The binder covers a surface made largely of β-strands, with loops and a bit of helix at its rim, on bacterial 6-carboxy-5,6,7,8-tetrahydropterin synthase.

Here is the target: MIVELLGREAGLTFECMHIVPGRGDCSRIHPHFHYIDVSVDGEFDDKRRIVHLYNLKAIIARLCSTFEDKILLADYPESIQKITDKQTHYHIEINNKYYLIPKSDIFRINIPSLNIEDLAVYCIDQLITDIKNDDAFASLNYIEVVLSEGHGQRGKIKKNLR

And here is our starting minibinder, 74 residues long: GRNPNGEQEFPIQAFVSHRGRLFLVLVDARASGRQRIFSDDRPLNDASPETRREVIAEARALAREFVRDVLARQ

Computed backbone of the complex, before any changes:
């Protein structure tokens, strides 16, 4: 049985800024609005539920909060992006530009790019970690994540939980 | 960026936190230590003269640290 949480309607959203490699306007820091849809397949429990929806929504909301109001930095190769860790700021060199940003405004995300594909993989992998460590989700068979960027662009990924 | 006049140029976007608000200061810095400040950030443009002065001073200091670090790596 499949149960869905529709991120925009459920308030599972976040705003962040991206610094990405590119040319022209694509090379600027710019805001993104995201929402995340989550589908799970599972077996009925003794109360005829496959999942504790409040618990599932809580782990998704916690993931959204890690991105909220942050400037995201991916692990682009040093030939593309150089990050220097200073006392209060990161020094970032990318696209022949230099950004000096307070550490508290940065989320360093361990993925190779900020493309929707890599962000979607990050999101599902973080949720899987939380799900596998919580017996409340033991009846789930698989999870599917759809990450939206607010321009009709979405990254969809499905992974088995068992 | 490179300057055809022979002095390396650093187009810096310095983000300064001041009383819980984030300001953007554009600093064109040179290897010599010269700096040119641009202000196209609405929160900075709408700030009091004192706040603007303090934010710009911090942005200048951040930019000097950055240029010094880059030059030390060369």
């Amino acid at each position: 049985m499949i149960v869905e949480l529709l991120g925009r309607e459920a308030g599972l959203t976040f705003e962040c800024m991206h610094i990405v490699p590119g040319r022209g306007d694509c090379s600027r820091i710019h805001p993104h609005f995201h929402y995340i849809d989550v589908s799970v397949d599972g077996e009925f429990d003794d109360k005829r539920r496959i999942v504790h929806l409040y618990n599932l929504k809580a782990i998704i909301a916690r993931l959204c909060s890690t991105f909220e109001d942050k400037i995201l930095l991916a692990d682009y190769p040093e030939s593309i992006q150089k990050i220097t860790d200073k006392q209060t700021h990161y020094h970032i060199e990318i696209n022949n530009k230099y950004y000096l940003i307070p550490k508290s405004d940065i989320f360093r995300i361990n993925i190779p790019s900020l493309n929707i594909e890599d962000l979607a993989v990050y999101c599902i992998d973080q949720l899987i970690t939380d799900i596998k460590n919580d017996d409340a989700f033991a009846s789930l068979n698989y999870i599917e994540v759809v990450l939206s960027e607010g321009h009709g662009q979405r990254g969809k990924i499905k992974k088995n939980l068992r | 960026g490179r300057n055809p006049n022979g002095e390396q140029e650093f187009p810096i976007q310095a983000f300064v936190s001041h009383r819980g608000r984030l300001f953007l200061v554009l600093v064109d810095a040179r290897a010599s230590g010269r700096q040119r400040i641009f202000s196209d950030d609405r929160p900075l443009n709408d700030a009091s003269p004192e706040t603007r002065r303090e934010v710009i001073a911090e942005a200048r200091a951040l930019a000097r640290e950055f240029v010094r670090d880059v030059l030390a790596r060369q």

Its second strand pairs with a target strand through backbone hydrogen bonds, and its second helix lies alongside. All structures and effects here are computed, with none measured by experiment. Each step changes the best design so far, which we call the template.

## Step 1: Ala63Val

We begin in the second helix, where Ala63 just grazes the target's Leu100. Where Ala63Val is made, predicted affinity climbs, and valine joins the template. The contact remains marginal, so perhaps the extra methyl groups improve the binder's own packing.

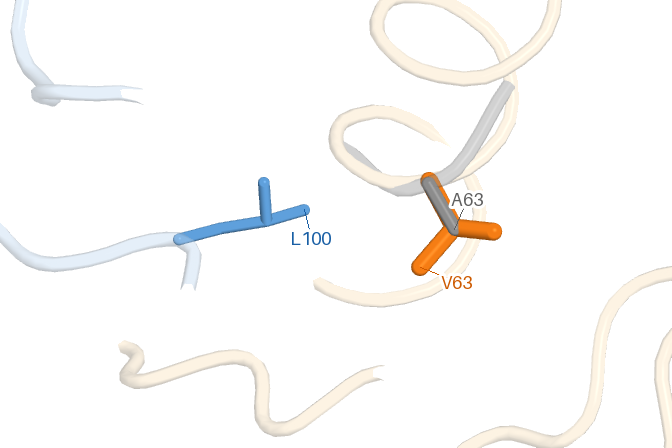
Ala63Val beside target Leu100, with the old side chain gray, the new one orange and target residues blue. Dashes in these pictures mark polar contacts in a single prediction; the text counts only contacts that most of the models share.

## Step 2: Leu62Tyr/Phe66Leu

On the same helix, Leu62 rests on target His89, and Phe66 against target His91, Glu93, Tyr98 and Leu100. What Leu62Tyr/Phe66Leu produces is far weaker predicted binding. No reliable complex emerges. Crowding at 62 or losing the ring at 66 could be responsible.

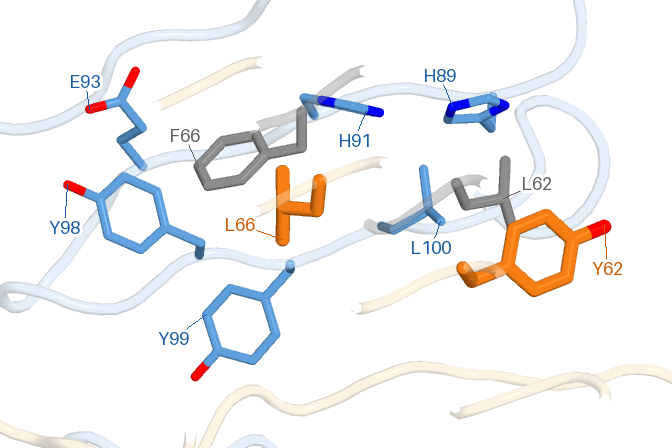
Leu62Tyr/Phe66Leu among target His89, His91, Glu93, Tyr98 and Leu100.

## Step 3: Ile12Leu/Phe15Tyr

On the pairing strand, Ile12 touches target Tyr98 and Leu100, while Phe15 lies against target Ile29, Leu100 and Ile101. Introducing Ile12Leu/Phe15Tyr sharply decreases computed affinity, and the binder's placement becomes uncertain. Both changes are conservative, which suggests a close fit at one position or both.

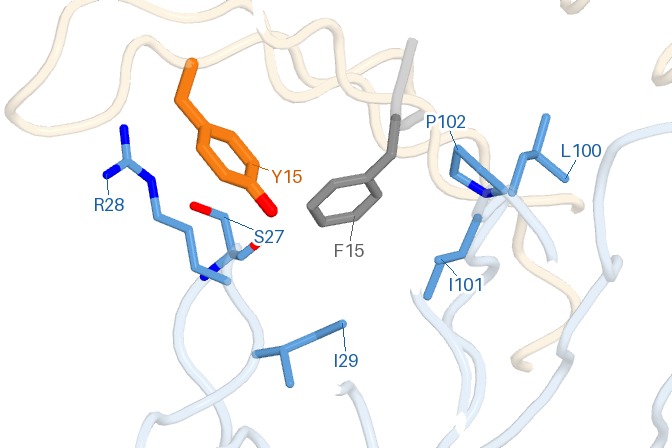
Phe15Tyr, laid onto the template's pose, near target Ile29, Leu100 and Ile101.

## Step 4: Ile12Tyr

Now Ile12 changes alone, over target Tyr98 and Leu100. We can label Ile12Tyr strongly affinity-reducing in the model. There is no dependable pose to inspect, but the ring may be too bulky here.

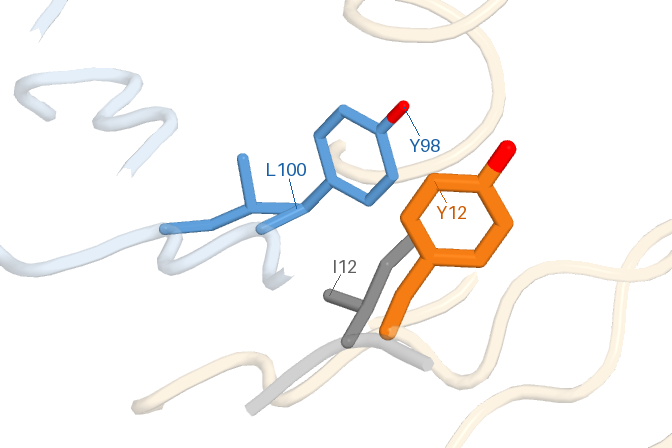
Ile12Tyr beside target Tyr98 and Leu100.

## Step 5: Leu62Met/Arg73Met

Back on the helix, Leu62 touches target His89, and Arg73 forms a salt bridge with target Glu93 while lying against the similarly charged Lys82. Leu62Met/Arg73Met is predicted to disfavor binding heavily.

Met62 reaches target His89 and Leu100, but Met73 holds nothing steadily. Binder Ala14, Phe15 and Glu65 also lose contacts. The missing salt bridge is a plausible cause, though we cannot separate the changes.

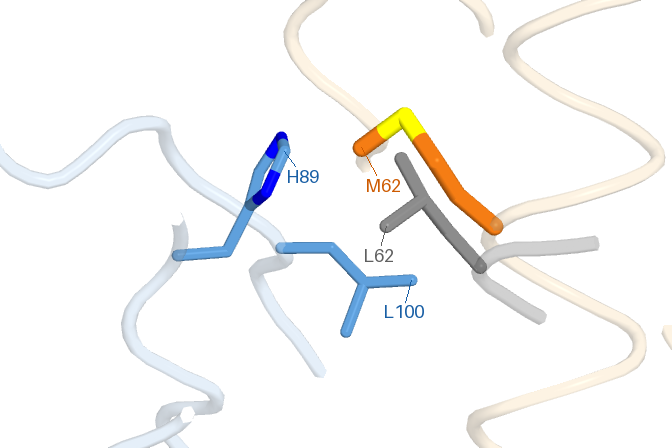
Leu62Met beside target His89 and Leu100.

## Step 6: Asp28Gln

Asp28, on the binder's third strand, has no lasting contact with the target. Where Asp28Gln is made, modelled affinity falls steeply, and the binder has no trustworthy position. The contacts don't explain this; the aspartate may support the binder's fold.

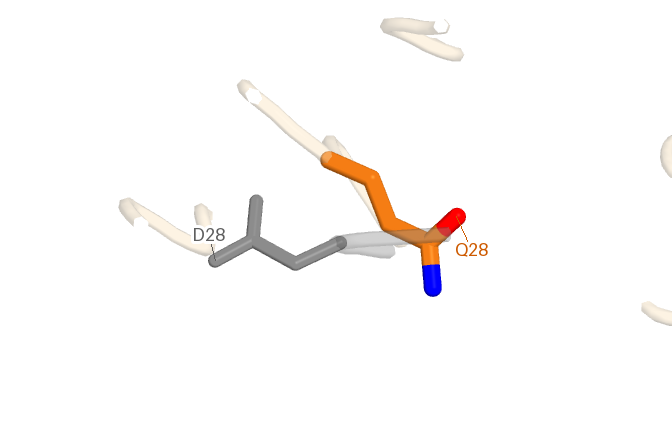
Asp28Gln, laid onto the template's pose, with no target residue close enough to draw.

## Step 7: Leu22Phe

On that strand, Leu22 leans on target Pro102 and Asp105. What Leu22Phe gives us is much weaker computed binding. The complex cannot be placed with confidence, possibly because a rigid ring does not fit where leucine did.

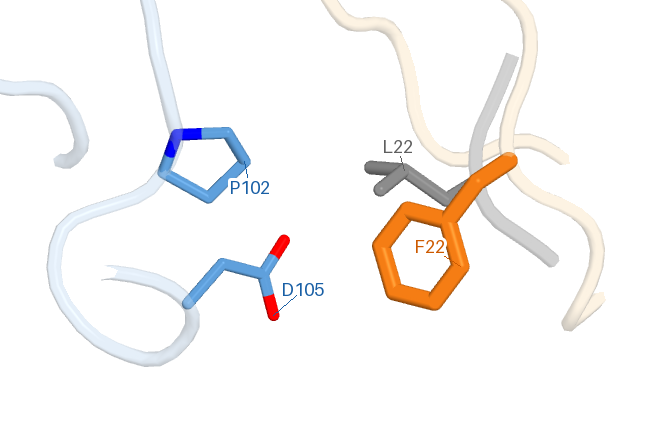
Leu22Phe beside target Pro102 and Asp105.

## Step 8: Ala14Leu

Ala14, on the pairing strand, sits against target Leu100. Introducing Ala14Leu greatly decreases expected affinity and leaves no convincing pose. Leucine may reach too far, prying the paired strands apart.

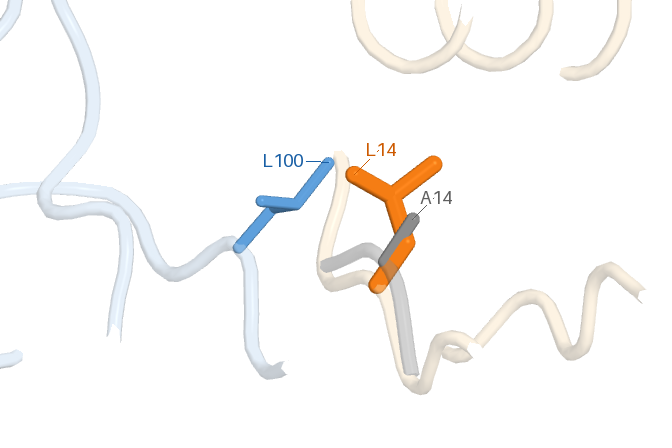
Ala14Leu beside target Leu100.

## Step 9: Leu24Phe

Leu24, on the third strand, makes no steady contact in this template. The prediction marks Leu24Phe as affinity-reducing. Phenylalanine finds no partner either, and binder Glu65 stops packing against target Lys82's neighbour along the chain, Lys86, so the added bulk may shift the helix indirectly.

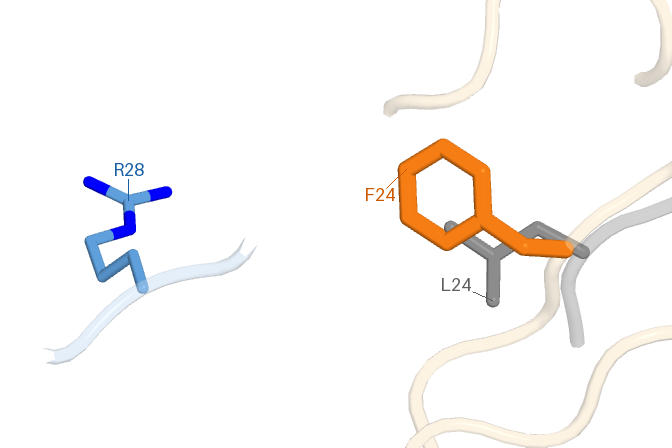
Leu24Phe near target Arg28.

## Step 10: Leu62Ser

We return to the helix's Leu62, resting on target His89. Leu62Ser strongly disfavors modelled binding, and the docking becomes unreliable. Small, polar serine probably gives up hydrophobic packing, and it is also a poorer helix former.

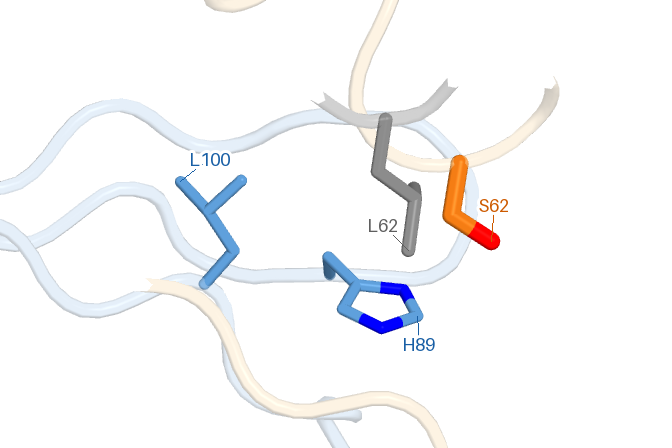
Leu62Ser, laid onto the template's pose, near target His89 and Leu100.

## Step 11: Ile12Asp

Consider again the strand's Ile12, against target Tyr98 and Leu100. Where Ile12Asp is made, predicted affinity plunges, with no credible complex. Burying a charge against these side chains would likely be costly.

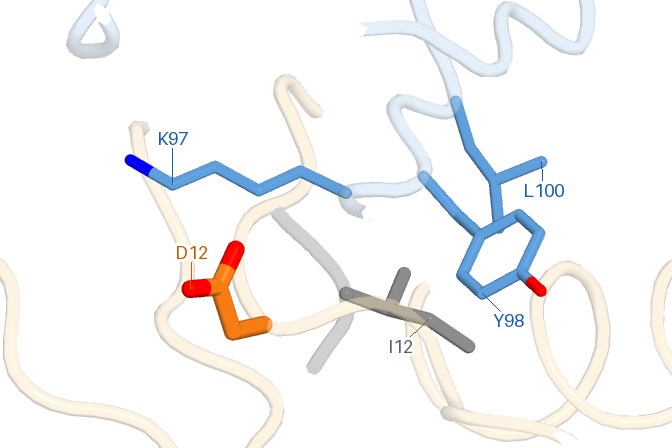
Ile12Asp near target Lys97, Tyr98 and Leu100.

## Step 12: Ala14Val/Asp46Arg

The strand's Ala14 touches target Leu100, while Asp46, in the first helix, has no steady partner on the target. What Ala14Val/Asp46Arg produces is tighter predicted binding, and both changes enter the template.

Val14 stays on Leu100, and Arg46 remains unengaged. Binder Gln13 gains a hydrogen bond to the backbone of target Ile29, and binder Phe15 now meets target Ile71. Valine, shorter than leucine and well suited to strands, may settle the pairing without crowding it, although the charge reversal at 46 could also contribute.

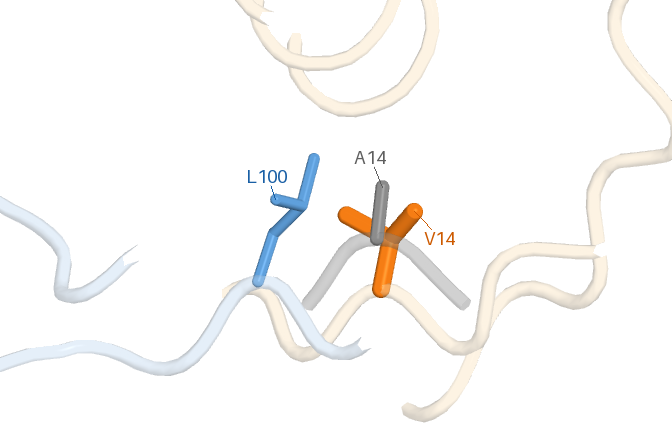
Ala14Val beside target Leu100.

## Step 13: Glu65Pro

Glu65, in the second helix, lies against target Lys86 and His91. Introducing Glu65Pro sharply lowers computed affinity. Proline keeps neither contact, and binder Phe66 loses target Glu93. Lacking a backbone amide hydrogen, proline probably distorts the helix.

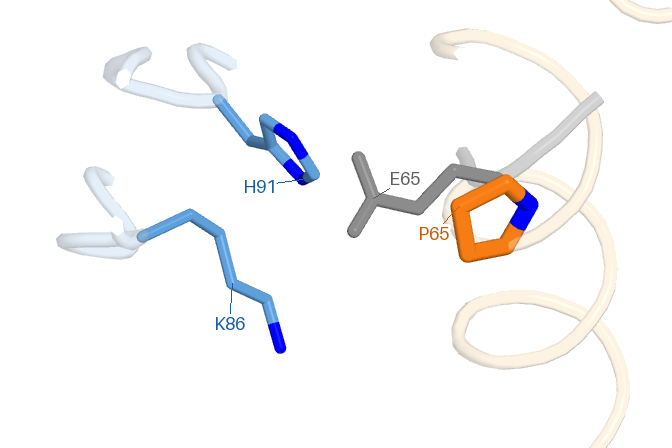
Glu65Pro beside target Lys86 and His91.

## Step 14: Ser17Arg

Further along the pairing strand, Ser17 only brushes target Pro102 and Asp105. The model classes Ser17Arg as affinity-enhancing, so we carry it forward. Arg17 forms a salt bridge with Asp105, and its reach and positive charge likely explain the gain.

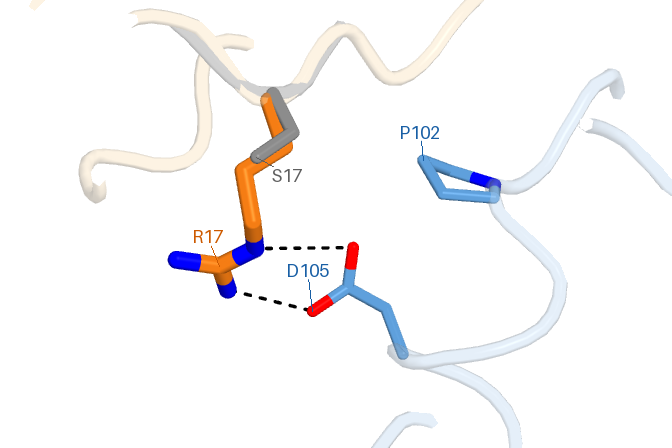
Ser17Arg beside target Pro102 and Asp105.

## Step 15: Arg17Ser/Asn45Arg

Arg17 now pairs with target Asp105, while Asn45, in the first helix, makes no lasting contact. Arg17Ser/Asn45Arg is expected to disfavor binding strongly.

Ser17 merely skims target Pro102, and Arg45 finds no partner. Binder Gln13 loses its bond to target Ile29, and binder Phe15 its contact with target Met17. Removing the salt bridge probably matters, but Arg45 may share the blame.

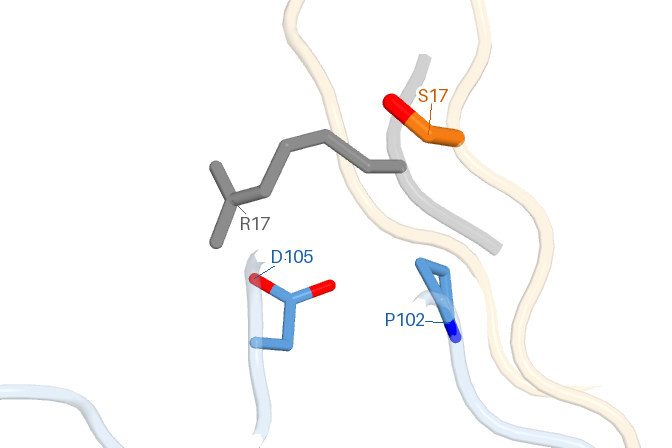
Arg17Ser beside target Pro102 and Asp105.

## Step 16: Phe10Tyr

Early in the pairing strand, Phe10 lies on target Tyr98. Where Phe10Tyr is made, predicted affinity is roughly preserved, and the template stays as it is. Tyr10 keeps that contact, though binder Leu22 loses target Pro102. The hydroxyl seems to add little.

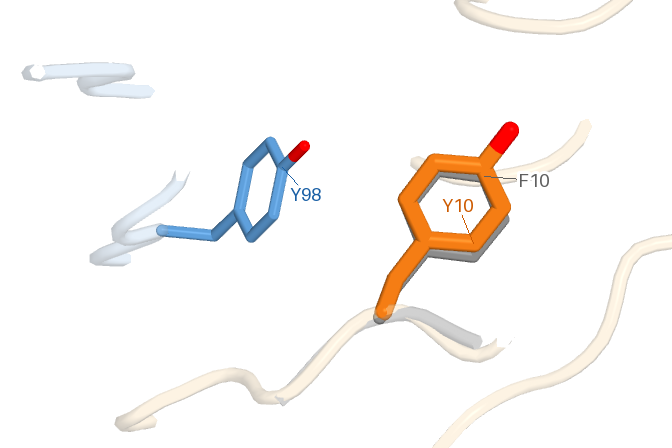
Phe10Tyr beside target Tyr98.

## What this target wants

The best design carries Ala14Val/Ser17Arg/Asp46Arg/Ala63Val. It is predicted to bind far better than the start, through a confidently modelled interface.

Here is its sequence: GRNPNGEQEFPIQVFVRHRGRLFLVLVDARASGRQRIFSDDRPLNRASPETRREVIAEARALVREFVRDVLARQ

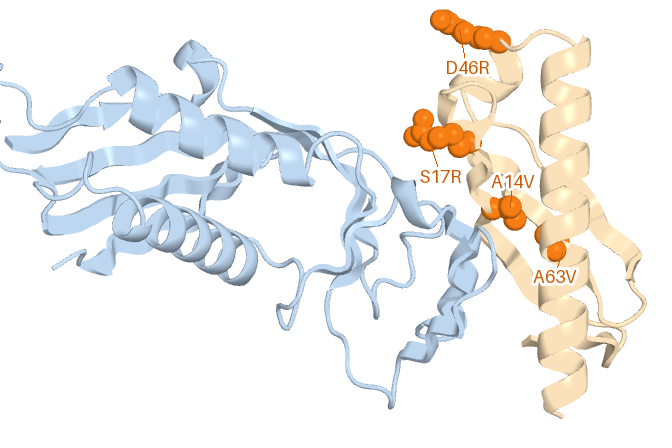
The whole final complex, with the target pale blue, the binder pale orange and side chains that differ from the start as orange spheres.

The predictions favor a binder strand paired with the backbone of target Tyr98 and Leu100 and lined with closely fitting hydrophobic side chains: an aromatic ring at 10, isoleucine at 12, compact valine at 14 and phenylalanine at 15. At the rim, they favor arginine at 17 facing target Asp105, with leucine at 22 beside it.

On the helix, the favored design has Leu62 and Phe66 against the target's strands, valine at 63, and complementary charges: Glu65 and Asp69 for target Lys86, and Arg73 for target Glu93. The evidence for positions 15, 66 and 73, and for valine at 14, comes from contacts and paired changes only.

The predictions argue against tyrosine or aspartate at 12, leucine at 14, phenylalanine at 22 or 24, serine at 62 and proline at 65. They also favor keeping binder Asp28, even though it sits outside the interface.